# Shaping a nanobody against protein Ren

The nanobody covered a largely helical surface of protein Ren from Enterobacteriaceae, where a patch of leucines was bordered by charged side chains and exposed backbone. Every structure and binding outcome described here was predicted by computer rather than measured.

Target sequence: MSAKTMKGKQAILRYLETHKTFTAKDVATECGMTINCITKNALDLERARKIVLVSKVWRTVTYRLATPEEQDGTGAQLH

Starting nanobody sequence: DVQLQASGGGSVQAGGSLRLSCVASQNPGLQGLAGWYRQVPGSQRERVALIIAGITDYAGSVEGRFTISRDNAKNSIYLQMNNLKPEDSAVYYCRARNYDEYWGQGTQVTVSS

The predicted pose of the binder on its target:
Amino acid sequence: MSAKTMKGKQAILRYLETHKTFTAKDVATECGMTINCITKNALDLERARKIVLVSKVWRTVTYRLATPEEQDGTGAQLH
Amino acid sequence: DVQLQASGGGSVQAGGSLRLSCVASQNPGLQGLAGWYRQVPGSQRERVALIIAGITDYAGSVEGRFTISRDNAKNSIYLQMNNLKPEDSAVYYCRARNYDEYWGQGTQVTVSS
């Protein structure tokens, strides 16, 4: 549903207002949404080139905001 | 290093409009997290509007009246402020954060009743 999807993306963006990186667990814990909801929204943002993977440790994926080059598709990044 | 220049403040009557501008000195200064904050003397700086990757978020007190936008070609963000109220009077600051955090110097908005 678009309203829930916007809330999840907004939760990620509010978290990034005060943090340089995020995991789905961190955002979910702070905003009270489920980890699955945040994970789905993070995947949407990544597919749209708005965030990029920083690291994957065990099953935890850490993201940051994409640079302008990454948003434009000029870098060899995950897409 | 990125420098932010905010402008467009001034004095208006209640119900009026102003458009604030913030230009970054170099790319990619405003293409990450960007936003507008405001502060009244003696209070903490409060978030007014954010824009990140085309997604916007507003403080409840300004939703429906203010609009944040970004022009990447001009390396600028804007805040269109409509139906201004006396409680909107403040110094308005633009902020950018990609890896490091940058703030503009602020522009005064004064709304008379």

Residues are numbered sequentially along each chain, without an antibody numbering scheme, and all mutations are in the binder. At the start, the binder's CDR1 loop rested on target P68, while CDR2 covered target L13 and its neighbours. Framework residues Y37 and R47 joined R95 of CDR3 around target E17. Each variant was made from, and compared with, the best design so far, called the parent.

## 1. I55Y, R97H and Y99E

The variant carrying I55Y, R97H and Y99E ranked worse than the starting design, which remained the parent. Binder I55 had lain against target K9 and L13, and R97 had hydrogen-bonded to the target backbone at L16, E17 and H19. The variant could not be placed reliably, leaving the cause uncertain.

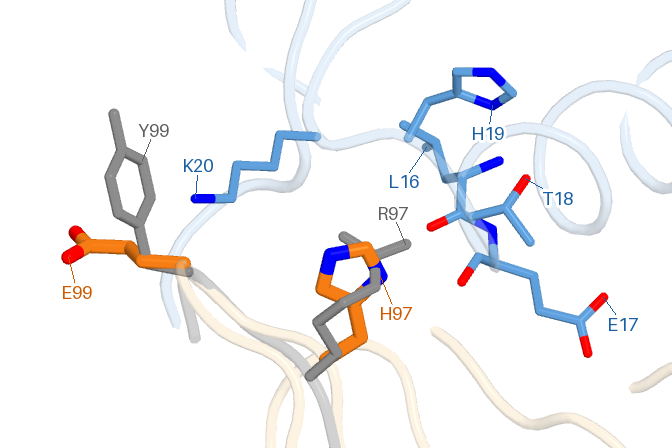
R97H and Y99E are shown beside target L16 through K20, with old side chains in gray, new ones in orange and target residues in blue. In every panel, a dashed line is a polar contact in that particular model; only those that persist from model to model count as bonds in the text.

## 2. P28N, I52L and I55V

With P28N, I52L and I55V, the nanobody was predicted to bind better, and it became the parent. N28 kept proline's contact with target P68 and added a hydrogen bond to target D72, which proline's side chain cannot make. L52 still touched target L13 and L65 but also reached L45 and K50, while V55 lay against target K9 and Q10.

Elsewhere, binder Q31 and G32 gained backbone hydrogen bonds to the target, though R95 lost its salt bridge. Better anchoring of CDR1 and a closer fit of CDR2 may both have helped, but their effects could not be separated.

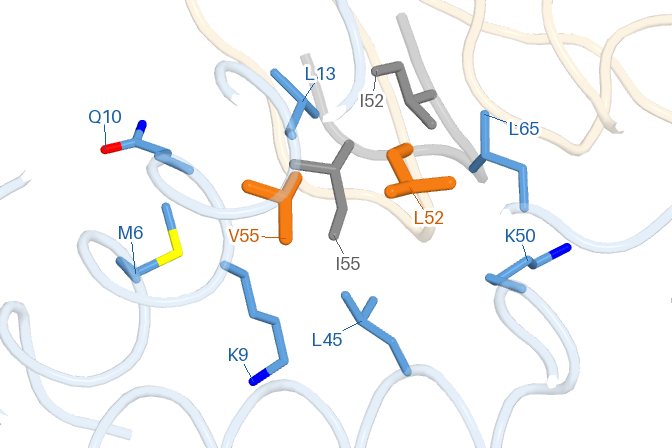
I55V and I52L are shown among target K9, Q10, L13, L45, K50 and L65.

## 3. N27S, L33G and D57E

The combination of N27S, L33G and D57E scored below the parent. Binder L33 had nestled against target L13, L16 and L65, and D57 had formed a salt bridge with target R14, whereas N27 was peripheral. Stripping a side chain from the leucine patch was a plausible cost, but no dependable pose emerged to confirm it.

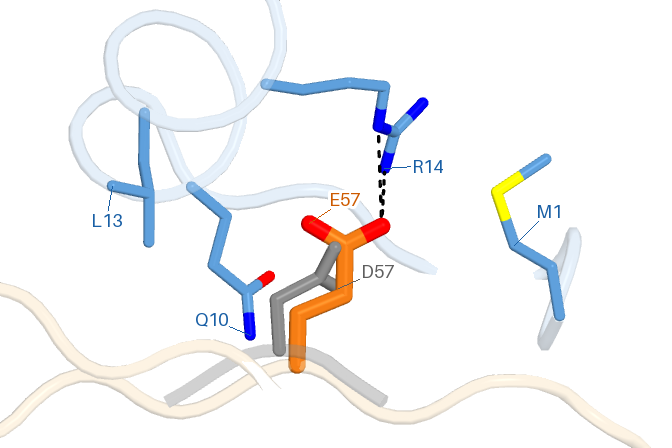
D57E is shown near target Q10, L13 and R14.

## 4. Q31S

Q31S alone ranked better and was carried forward. Serine kept the backbone hydrogen bond to target K50. Nearby, binder Q26 came to rest on target P68 and N28 bonded to that proline's backbone, although G32 lost its bond to target Q71. The smaller side chain may have let CDR1 settle more favourably.

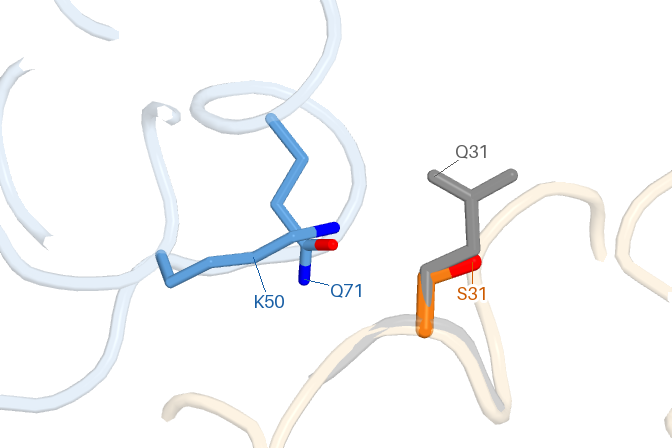
Q31S is shown with target K50 and Q71.

## 5. L33I, N98R and Y99R

Together, L33I, N98R and Y99R made binding less likely, by the model. I33 still met the leucine patch, but R98 only grazed target P68. R99 exchanged tyrosine's packing on target R64 and T67 for a backbone hydrogen bond to target K20. CDR1 also lost its recently gained contacts, so several explanations remained open.

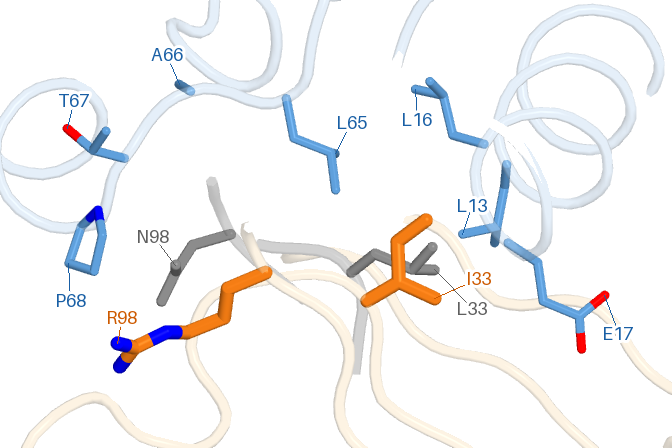
L33I and N98R are shown against target L13, L16, L65 and P68.

## 6. L33F

The L33F variant ranked about level with the parent and was not adopted. Phenylalanine covered the same target leucines and also touched target E17, while some packing was lost elsewhere. The site apparently had room for a larger hydrophobic group without rewarding it.

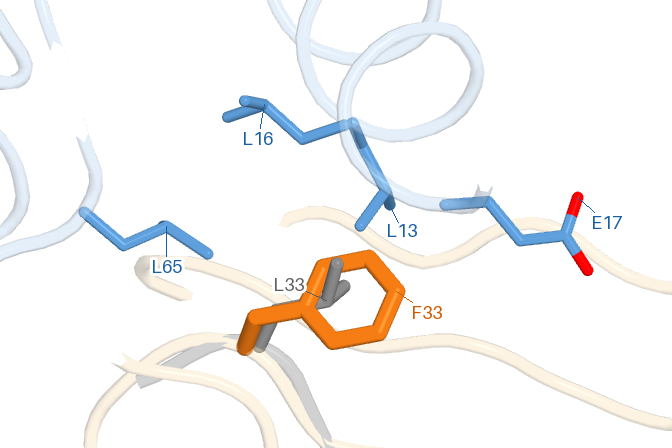
L33F is shown with target L13, L16, E17 and L65.

## 7. I51F

With I51F, the nanobody was predicted to bind worse. Both side chains only brushed target L13, so the contacts did not explain the result. The bulky ring may have disturbed the nanobody's own packing beneath CDR2.

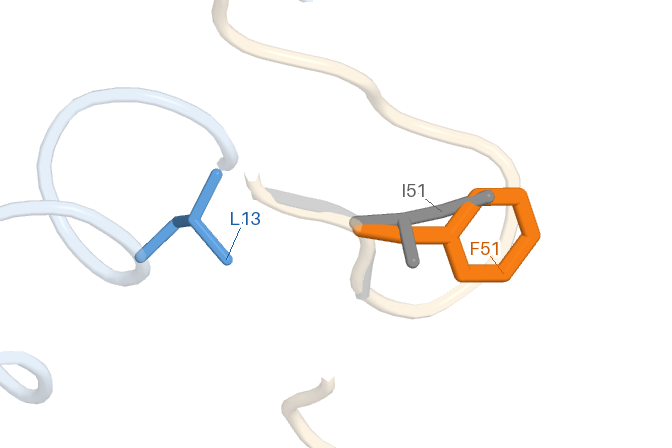
I51F is shown near target L13.

## 8. A53P, D57Y and Y99D

The variant with A53P, D57Y and Y99D scored far below the parent. Y57 still leaned on target R14, but a neutral tyrosine could not keep the salt bridge. D99 gave up the packing on target R64 and T67, and P53 pressed on target K50 while binder S31 lost its bond there. The missing charge pair was a likely contributor, though it was not tested alone.

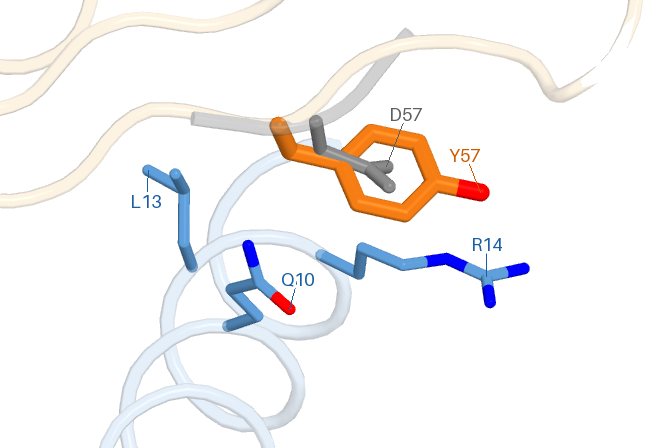
D57Y is shown beside target Q10, L13 and R14.

## 9. R97L, N98G and Y99R

R97L, N98G and Y99R left predicted binding about unchanged, and the parent was retained. L97 lay against target E17 and L65 but could not supply arginine's hydrogen bonds to the target backbone. G98 lost the contact with target P68, while R99 gained a backbone hydrogen bond to target K20. Either gains offset losses or these contacts mattered little.

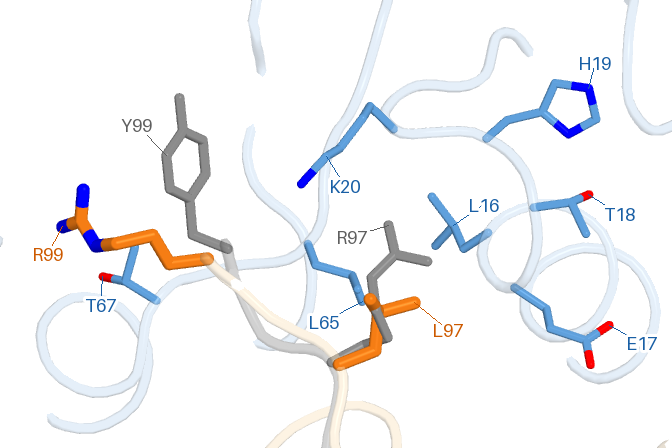
R97L and Y99R are shown with target L16, E17, K20, L65 and T67.

## 10. S31L, N98Y and Y99W

The set S31L, N98Y and Y99W scored about the same as the parent and was not kept. The larger side chains all found target partners: L31 met Q71, Y98 met T67 and P68, and W99 met K20, T21 and R64. However, binder Q26 and N28 lost their hold on target P68, so the added bulk seemed merely to trade contacts.

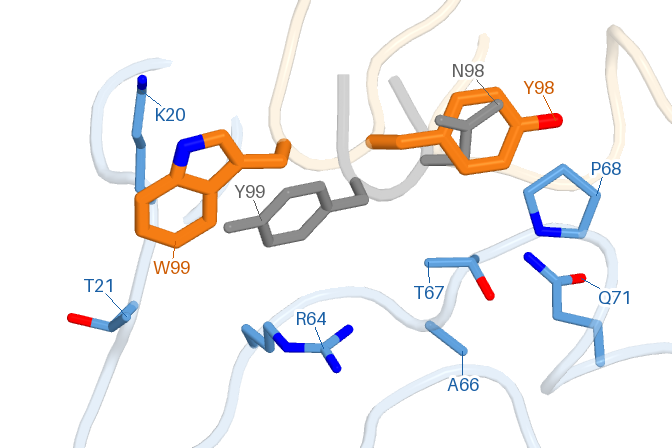
N98Y and Y99W are shown among target K20, T21, R64, T67 and P68.

## 11. L52E, T56Y and R95P

Combining L52E, T56Y and R95P gave a variant that ranked far worse. In the parent, L52 touched target L13 and K50, T56 made a backbone hydrogen bond to target Q10, and R95 bonded to the backbone of target E17. The model found no convincing arrangement for the variant. A charge beside the leucine patch or a proline at the base of CDR3 could each have been disruptive.

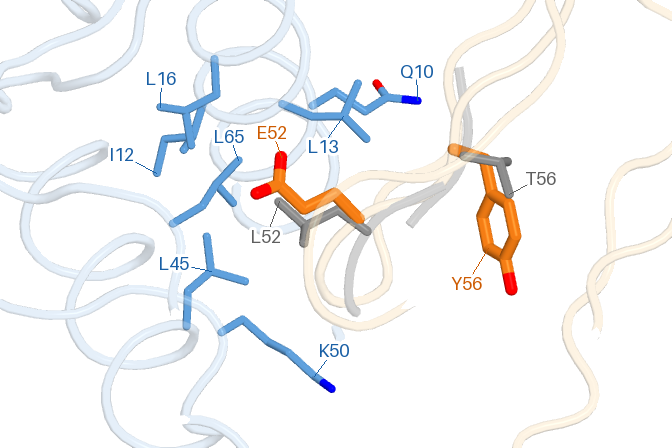
L52E and T56Y are shown near target Q10, L13 and K50, with the variant laid onto the parent's pose.

## 12. L33Y, N98L and Y99S

The nanobody bearing L33Y, N98L and Y99S was predicted to bind worse. Y33 kept the leucine contacts and added hydrogen bonds to the target backbone at L13 and E17. L98 stayed on target P68, but S99 lost most of tyrosine's packing. The new bonds may not have repaid that loss or the cost of burying a hydroxyl group.

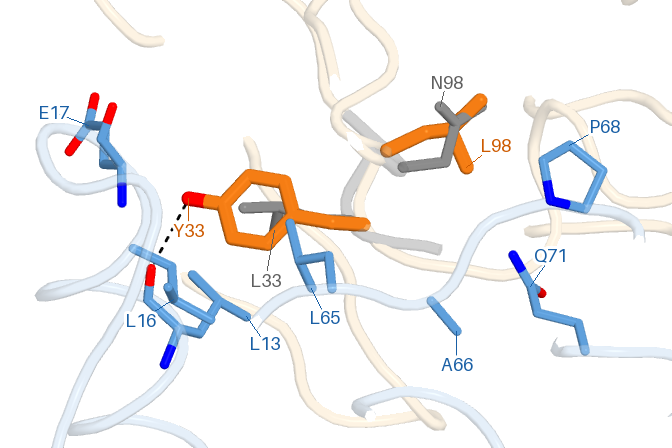
L33Y and N98L are shown with target L13, L16, E17, L65 and P68.

## 13. N27M, L33T and T56G

By the model, N27M, L33T and T56G made binding far less likely. T33 scarcely reached the target leucines, and M27 found no lasting partner. G56 preserved the backbone bond to target Q10, which needs no side chain. Lost hydrophobic packing probably contributed, perhaps alongside a more flexible CDR2 and the loss of CDR1 contacts with target P68.

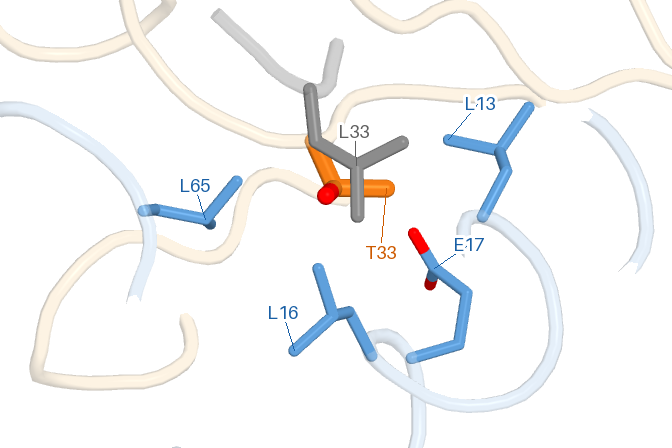
L33T is shown facing target L13, L16, E17 and L65.

## 14. L33F, L52K and A53P

The variant combining L33F, L52K and A53P scored far below the parent. Its position on the target was too uncertain to assign contacts. Because L33F alone had been tolerated, suspicion fell on the charged lysine replacing a leucine next to target L13, or on proline constraining CDR2.

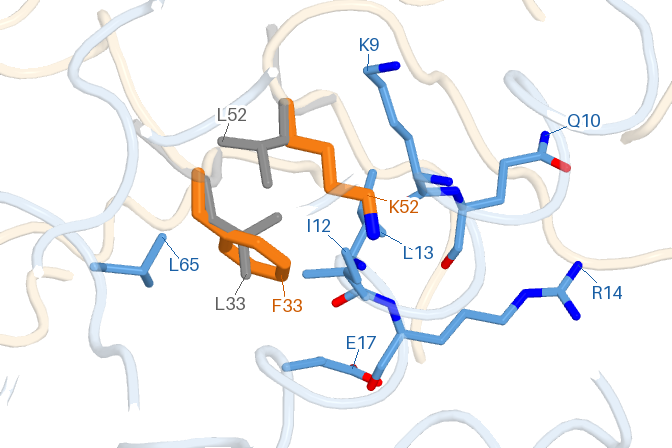
L33F and L52K are shown near target L13, E17 and L65, with the variant superimposed on the parent's pose.

## 15. L33I

On its own, L33I ranked worse. Isoleucine touched the same target leucines, but binder R95 lost its hydrogen bond to the backbone of target E17. Unlike leucine and phenylalanine, isoleucine branches right beside the backbone, and that shape may have displaced its neighbours.

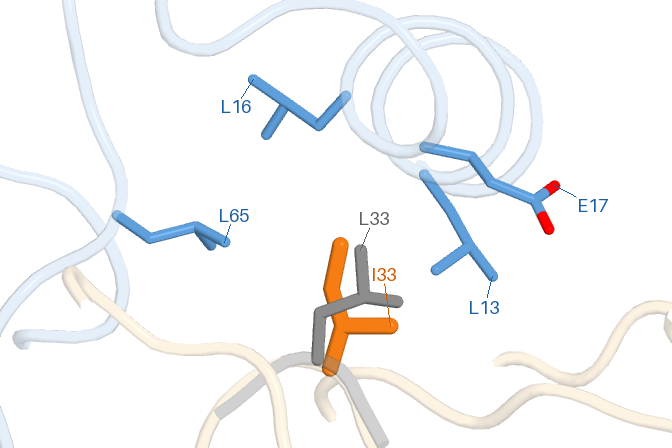
L33I is shown against target L13, L16, E17 and L65.

## 16. R95A

The R95A variant was predicted to bind worse. Alanine lost arginine's hydrogen bond to the backbone of target E17 and made no stable contact in its place. A new bond from binder S31 to target Q71 apparently did not compensate, suggesting that a long hydrogen-bond donor was useful at position 95.

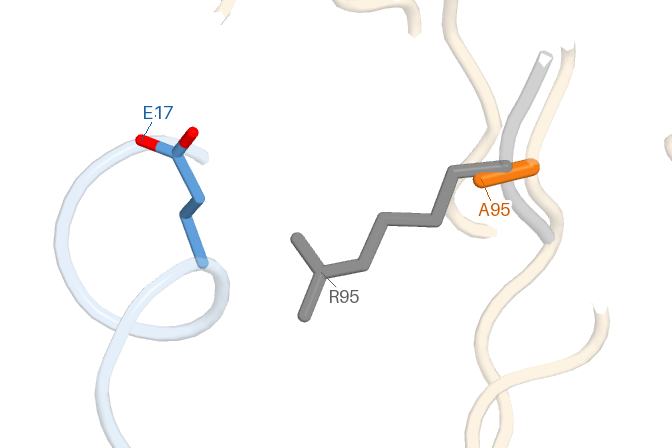
R95A is shown beside target E17.

## 17. G54D, R97L and Y99R

With G54D, R97L and Y99R, the variant scored above the parent and replaced it. D54 only skimmed target M1, and L97 gave up arginine's bonds to the target backbone. R99 made a backbone hydrogen bond to target K20 and packed against target T67, while binder S31 switched its bond from target K50 to Q71.

Variant 9 had shared R97L and Y99R without improving, which pointed to adding D54, keeping N98, or both. The contacts alone did not clearly explain the gain.

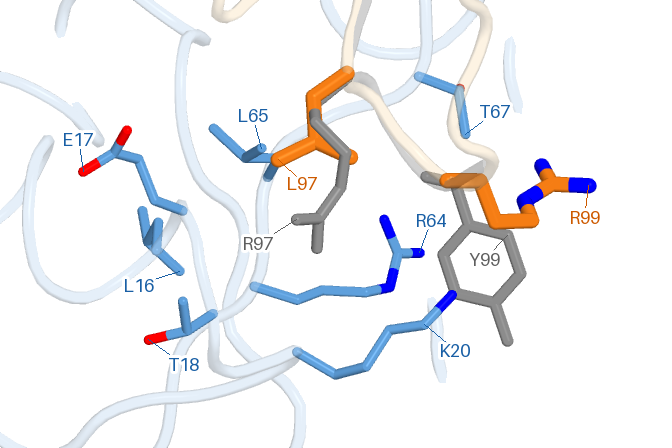
R97L and Y99R are shown among target L16, E17, K20, L65 and T67.

## What the target wants from a binder

Variant 17 was the best design overall. It carried P28N, Q31S, I52L, G54D, I55V, R97L and Y99R, ranked far better than the start, and had a confidently predicted interface.

Final nanobody sequence: DVQLQASGGGSVQAGGSLRLSCVASQNNGLSGLAGWYRQVPGSQRERVALILADVTDYAGSVEGRFTISRDNAKNSIYLQMNNLKPEDSAVYYCRALNRDEYWGQGTQVTVSS

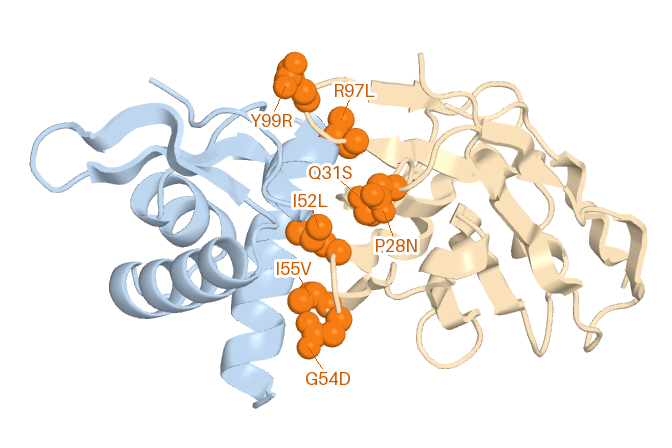
The final complex is shown with the target in pale blue, the binder in pale orange and side chains that differ from the start as orange spheres.

The predictions favoured a hydrophobic centre over target L13, L16 and L65. Binder position 33 suited leucine or phenylalanine, supported by L50, L52 and V55. Around this centre they favoured polar partners: binder D57 for target R14, and binder Y37, R47 and R95 for target E17. Of these partners, only R95 was tested alone, and Y37 and R47 were never varied.

At the edge, the preferred design had an asparagine at 28 to bond with target D72 and a small serine at 31. Binder positions 97 to 99 accepted more varied chemistry.

The clearest things to avoid were isoleucine at 33, phenylalanine at 51 and alanine at 95, each of which lowered predicted binding alone. Charges at 52, proline at 53, small or polar residues at 33 and replacements of D57 were also disfavoured, though only as parts of combinations.